Designing a minibinder against desulfoferrodoxin

The target is desulfoferrodoxin from Candidatus Onthousia, or possibly one domain of it. Its binding site centres on a strand running from asparagine through tyrosine, methionine and isoleucine to a pair of lysines, with neighbouring strands and charged loops alongside.

Target sequence: MKIYVCKKCGNVILKLEDKSEALVCCGEKMTLVEANTTEAATEKHLPVYEIKDGMINIKVGEVEHPMTDEHYISFIILASDDNYMIKKLTAGDKPEASFPYDKSYNKIYAYCNLHSLWLTEIK

Starting binder, 66 residues: HRRILVIMEIRNLKTGSSIIVVNSAPKGEGTVERLLARARRFLEILQRNSPDEFEVSIPIVEVEDS

The binder pairs its second strand with target Asp82 to Ile86 and lays its helix over target Pro100. All structures and binding outcomes here are computational estimates, and none has been measured. Each design modifies the running best, initially the starting binder. Residues belong to the binder unless assigned to the target.

Q: Helix residue Phe42 rests on target Met85 and Pro100, strand residue Asn23 grazes target Asp82, Asn83 and Tyr105, and Ser57 has no steady partner. Are Asn23 to Gln, Phe42 to Asp and Ser57 to Glu together favourable or unfavourable for binding?

A: Neither; the prediction looks neutral, and the starting binder stays. Gln23 lies against target Asn83, Asp42 keeps the ring's partners, and Glu57 remains unengaged. Arg38 loses its hydrogen bond to target Tyr105. Individual gains and losses could be cancelling.

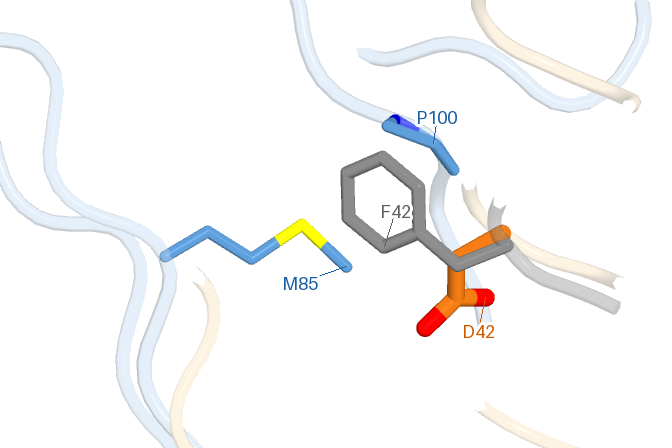
Phe42 to Asp beside target Met85 and Pro100, with the old side chain gray, the new one orange and target residues blue. The close-ups each come from a single predicted structure, whose polar contacts are dashed; the description keeps to bonds found in a majority of the models.

Q: On the pairing strand, Val21 touches target Met85, and Ser24 hydrogen-bonds with target Asp82 and Asn83. Helix residue Arg38 forms a salt bridge with target Asp102 and a hydrogen bond with target Tyr105. What would you expect from Val21 to Thr, Ser24 to Gly and Arg38 to Gln?

A: Expect weaker binding, according to the prediction. Thr21 only brushes target Tyr84 and Met85, Gly24 keeps just the backbone pairing with target Asp82, and Gln38 merely grazes target Asn83. Lost polar contacts are a plausible cause, though no substitution can be singled out.

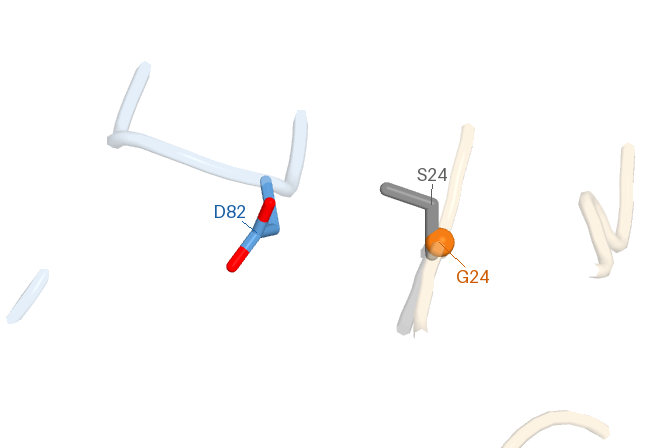
Ser24 to Gly beside target Asp82.

Q: Would Val21 to Thr alone, changing the strand residue against target Met85, tighten or loosen the grip?

A: Neither, likely, by the modelling, so valine stays. Thr21 makes light contact with target Tyr84 and Met85, while Ser18 gains contact with target Lys88. Threonine shares valine's size and branching, which may suffice. The previous loss therefore probably involves position 24, position 38 or both.

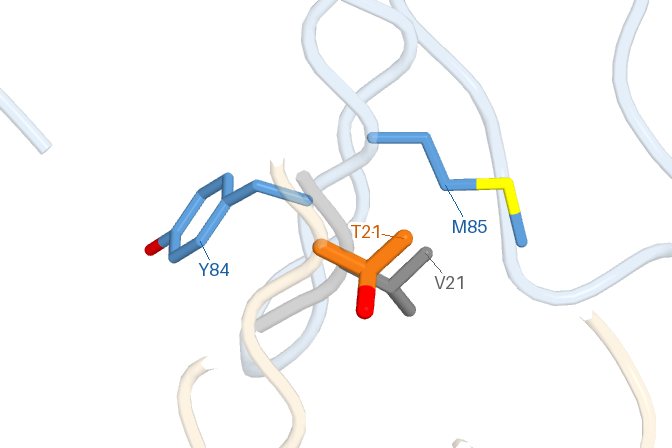
Val21 to Thr beside target Tyr84 and Met85.

Q: Strand residue Ser24 bonds to target Asp82 through both backbone and side chain, and to target Asn83 through its backbone. How would Ser24 to Pro change the interaction?

A: It is predicted to weaken it greatly, leaving no reliable bound arrangement. Proline has neither a backbone NH nor a hydroxyl, and its ring restricts the backbone, so it probably disrupts the strand pairing.

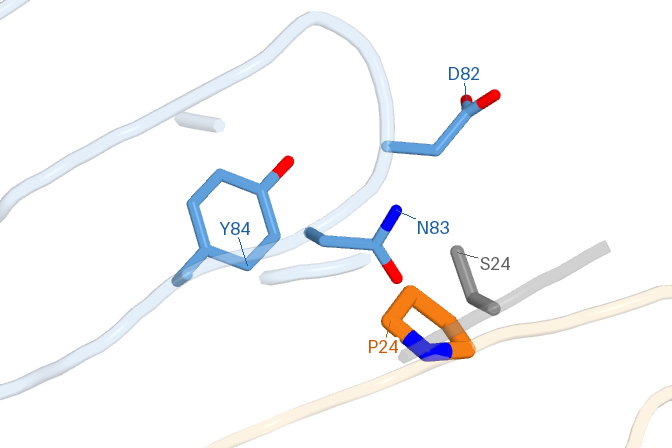
Ser24 to Pro near target Asp82, Asn83 and Tyr84.

Q: Helix residue Ile45 sits against target Pro100. Does Ile45 to Asp leave the target bound more firmly than the running best does?

A: No, far less firmly in the prediction, and the binder cannot be placed with confidence. Burying a carboxylate against a nonpolar proline ring likely costs favourable contact with water and offers nothing in return.

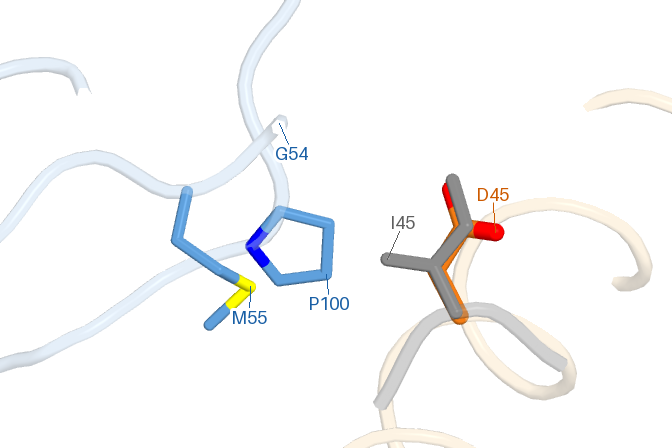
Ile45 to Asp near target Gly54, Met55 and Pro100.

Q: Asn23, on the pairing strand, lightly touches target Asp82, Asn83 and Tyr105. With Asn23 to Thr, would the complex be more or less stable?

A: Less stable, as computed. Yet Thr23 hydrogen-bonds to target Asn83, and Arg38 also gains contact with that residue. These contacts do not explain the loss.

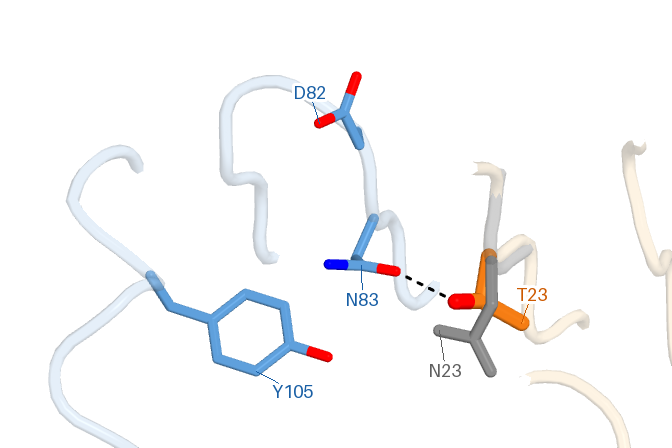
Asn23 to Thr near target Asp82, Asn83 and Tyr105.

Q: Is Val21 to Trp, at the strand position touching target Met85, favourable or unfavourable for binding?

A: Strongly unfavourable in the prediction, with no dependable complex emerging. Since threonine is tolerated, size is the likely problem: the indole may not fit where the strands meet.

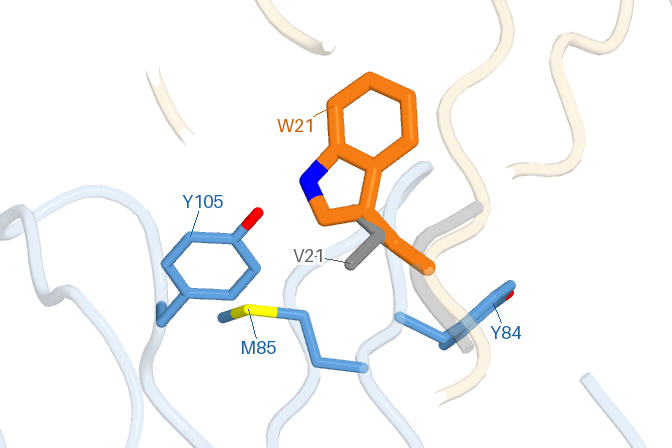
Val21 to Trp near target Tyr84, Met85 and Tyr105.

Q: Val22 pairs its backbone with target Tyr84 and rests its side chain on target Leu16 and Tyr84. What would you expect from Val22 to Tyr?

A: Expect roughly unchanged binding in the model, so valine stays. Tyr22 keeps those contacts and adds a hydrogen bond to target Glu17. Asn23 gains contact with target Asn83 and Phe42 with target Tyr105, but Arg38 loses its bond to the latter. Neighbouring strand residues point opposite ways, which may explain why a ring fits here.

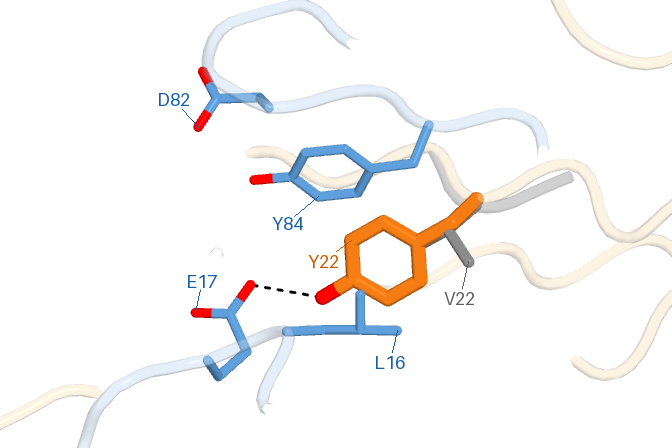
Val22 to Tyr near target Leu16, Glu17 and Tyr84.

Q: Would Val21 to Phe, again at the strand position against target Met85, tighten or loosen the grip?

A: Loosen it sharply, the prediction says, with no trustworthy binding mode. Phenylalanine is nonpolar like valine but fares like tryptophan, reinforcing the inference that space here is limited.

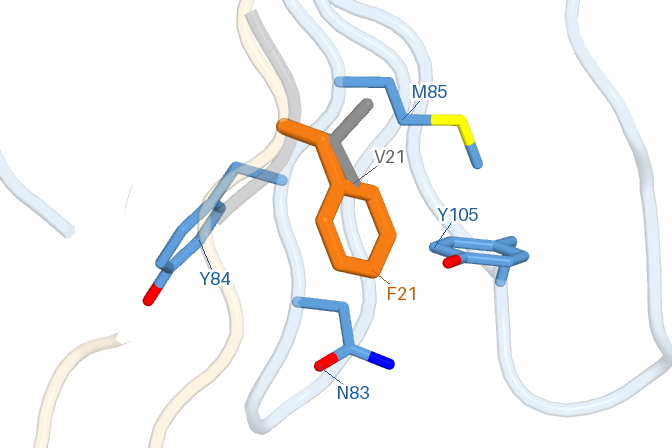
Val21 to Phe near target Tyr84, Met85 and Tyr105.

Q: Phe42 reaches from the helix to target Met85 and Pro100. How would Phe42 to Tyr change the interaction?

A: It is predicted to strengthen it, and this becomes the running best. Tyr42 keeps both contacts, lies against target Tyr105 and hydrogen-bonds to target Asp102 and Tyr105. The hydroxyl probably helps by reaching the polar rim of a nonpolar patch. Among other shifts, Ser17 gains a bond to target Lys87, while Ile20 and Val22 lose side-chain contact with target Ile86 and Leu16, respectively.

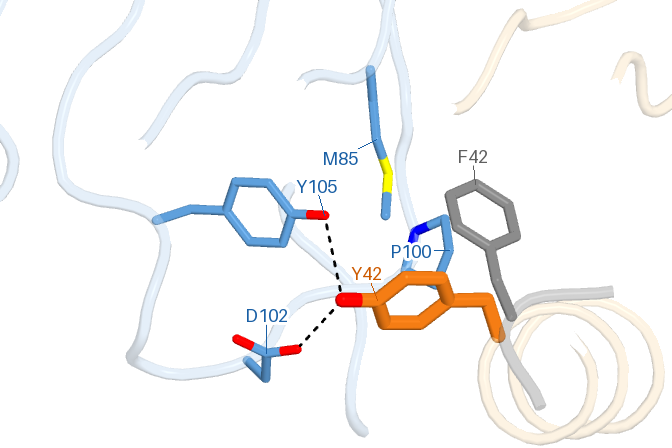
Phe42 to Tyr with target Met85, Pro100, Asp102 and Tyr105.

Q: Binder Glu53 lies in a loop and has no lasting contact with the target. Does Glu53 to Pro leave the target bound more firmly?

A: Yes, more firmly as modelled, and Pro53 joins Tyr42 in the running best. It makes no steady target contact either, so direct contacts cannot explain the gain. Proline may stiffen the loop in a useful shape.

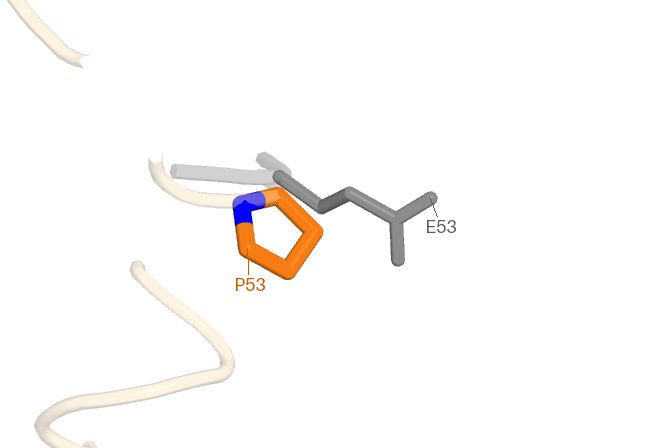
Glu53 to Pro, with no target residue close enough to draw.

Q: In this running best, strand residue Val22 meets target Tyr84 through backbone and side chain. With Val22 to Tyr, would the complex be more or less stable?

A: Less stable, by the prediction. Tyr22 keeps the Tyr84 contacts, touches target Leu16 and bonds to target Glu17, just as when it was neutral. The contacts do not explain the difference, but a substitution's effect can depend on the surrounding sequence.

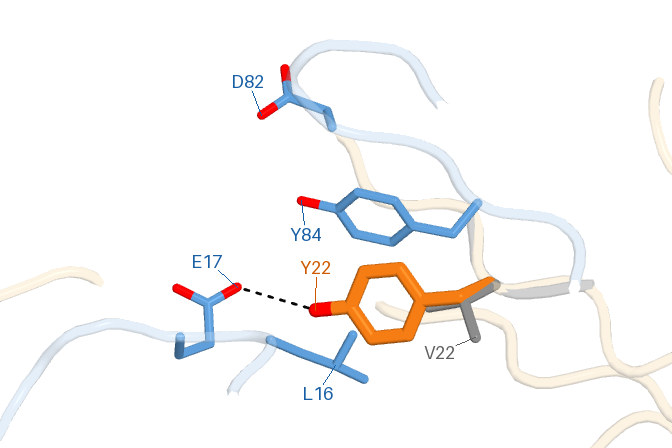
Val22 to Tyr near target Leu16, Glu17 and Tyr84.

Q: Helix residue Tyr42 covers target Met85 and Pro100, and both touches and hydrogen-bonds to target Asp102 and Tyr105. Is Tyr42 to Val favourable or unfavourable?

A: Unfavourable for predicted binding. Val42 retains only target Met85 and Pro100. Ser17 and Asn23 lose their bonds to target Lys87 and Tyr105, respectively, although Arg38 gains one to target Asn83. Valine seems too short and nonpolar to engage the rim.

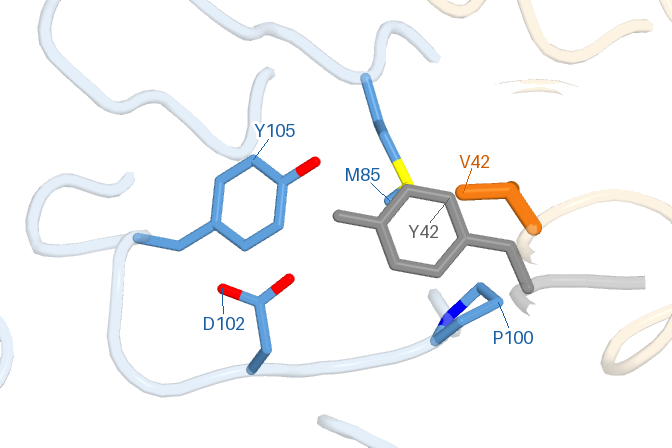
Tyr42 to Val with target Met85, Pro100, Asp102 and Tyr105.

Q: Arg38, on the helix, now forms a salt bridge with target Asp102 and a hydrogen bond with target Ser104. What would you expect from Arg38 to Glu?

A: Expect weaker binding, the model suggests. Glu38 finds no steady partner, and Asn23 loses hydrogen bonds to target Asn83 and Tyr105. A shorter, negative side chain probably cannot replace arginine's bonding and may be repelled by target Asp102.

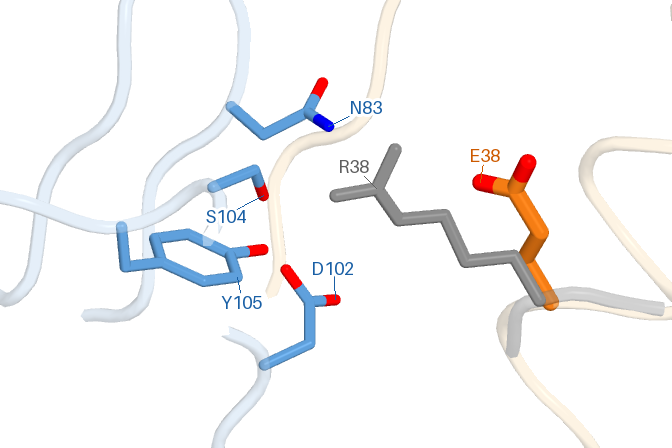
Arg38 to Glu near target Asn83, Asp102, Ser104 and Tyr105.

Q: Helix residue Asn49 hydrogen-bonds to the backbone of target Asp53 and touches target Met55. Would Asn49 to Tyr tighten or loosen the grip?

A: Loosen it greatly, in the prediction. Tyr49 still touches target Met55 but loses the backbone bond, and Ser17 and Asn23 lose their hydrogen bonds too. New contacts from Ile20, Val63 and Glu64 do not compensate. The bulky ring may shift the binder out of position.

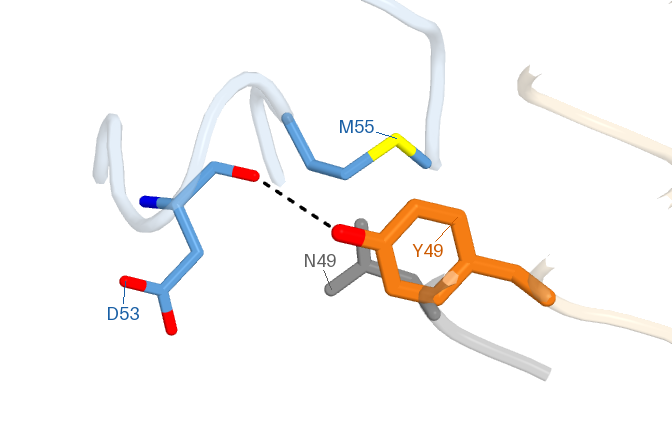
Asn49 to Tyr beside target Asp53 and Met55.

Q: On the pairing strand, Ser18 grazes target Ile86 and Lys87, and Ile20 pairs its backbone with target Ile86. Glu64, on the last strand, has no steady partner. How would Ser18 to Ala, Ile20 to Thr and Glu64 to Pro change the interaction?

A: They are predicted to strengthen it, and all enter the running best. Ala18 additionally brushes target Lys88, Thr20 keeps the pairing, and the Pro64 backbone accepts a hydrogen bond from target Lys19. Arg38 loses its salt bridge, and Leu46 draws away from target Met55 and Pro100. The new bond or a stiffer tail may help, but credit cannot be assigned individually.

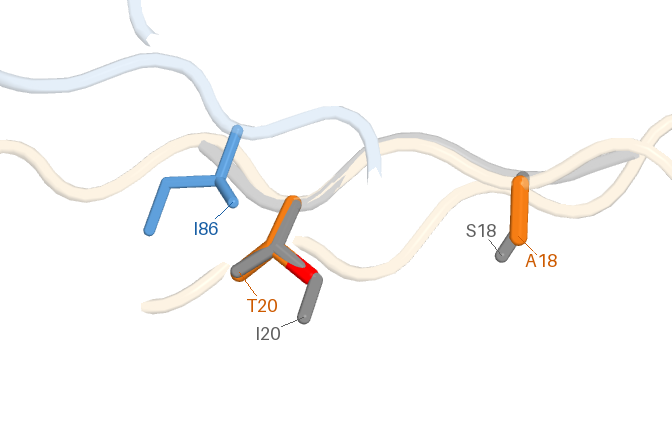
Ile20 to Thr and Ser18 to Ala beside target Ile86.

Q: Helix residue Leu46 now only skims target Met55. Does Leu46 to Met leave the target bound more firmly?

A: No, about as firmly in the prediction, so leucine stays. Met46 settles against target Met55 and Pro100, and Asp65 gains a salt bridge with target Lys19. Either nonpolar side chain seems adequate here, and the extra contacts bring no clear benefit.

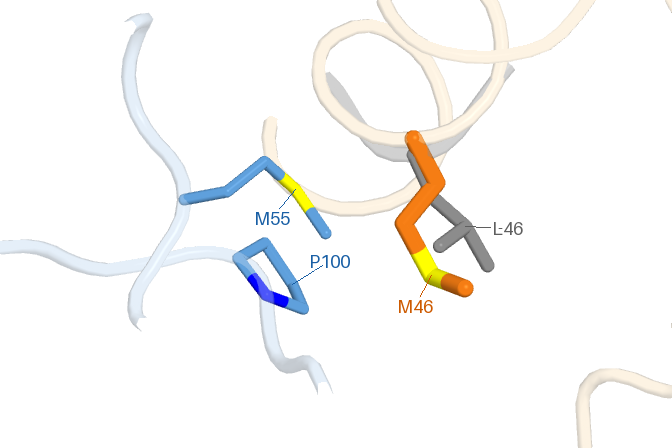
Leu46 to Met beside target Met55 and Pro100.

Q: Thr20 pairs with target Ile86, Asn23 hydrogen-bonds to target Asn83 and Tyr105, and Tyr42 spans target Met85, Pro100, Asp102 and Tyr105. With Thr20 to Ile, Asn23 to Gln and Tyr42 to Asn, would the complex be more or less stable?

A: Less stable, as computed. Ile20 keeps the pairing, Gln23 touches target Asn83 without hydrogen bonds, and Asn42 retains only target Pro100. Arg38 regains its salt bridge, while Ser17 loses its bond to target Lys87. Losing the polar network around target Tyr105 is a plausible cause, though the substitutions are not separated.

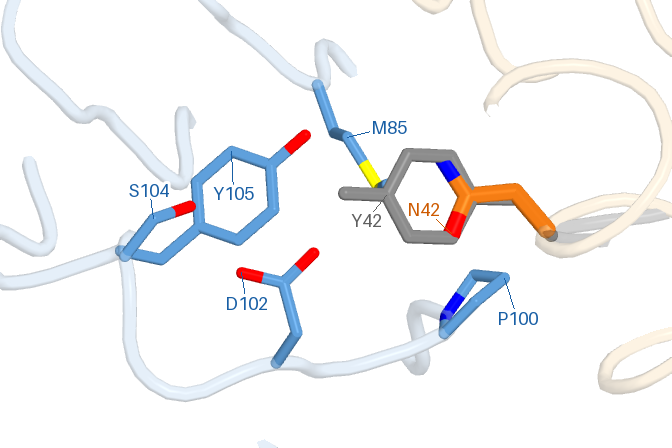
Tyr42 to Asn near target Met85, Pro100, Asp102 and Tyr105.

The best design overall carries Ser18 to Ala, Ile20 to Thr, Phe42 to Tyr, Glu53 to Pro and Glu64 to Pro. It is predicted to bind far better than the starting binder, with a confidently modelled interface.

Final sequence: HRRILVIMEIRNLKTGSAITVVNSAPKGEGTVERLLARARRYLEILQRNSPDPFEVSIPIVEVPDS

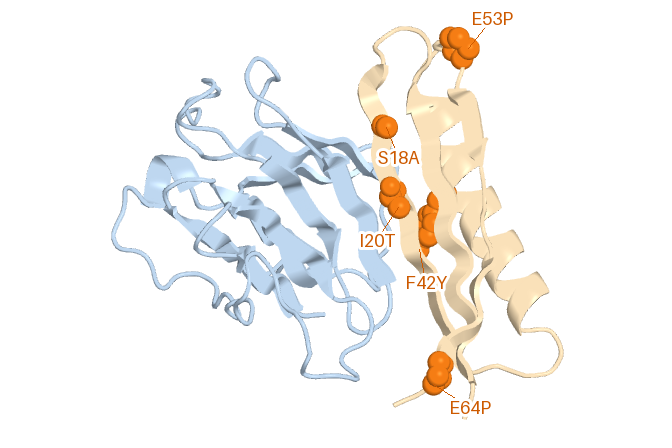
The final complex, with the target pale blue, the binder pale orange and side chains that differ from the start as orange spheres.

The predictions favour a binder strand paired with target Tyr84 and Ile86, with a compact residue such as valine or threonine at position 21, valine at 22, and Asn23 and Ser24 hydrogen-bonding around target Asp82, Asn83 and Tyr105. On the helix, they favour tyrosine at 42 to link the nonpolar patch to its polar rim, a nonpolar residue at 45 over target Pro100, and a small hydrogen-bond donor at 49. Arginine is preferred to glutamate at 38, although its salt bridge appears dispensable. Proline is favoured in the loop at 53, while Ala18, Thr20 and Pro64 are supported only as a group.

The predictions argue against aromatic bulk at 21 or 49, proline at 24, acids at 38 or 45, threonine at 23 and valine at 42. Tyrosine at 22 is neutral at best, a reminder that added contacts need not improve predicted binding.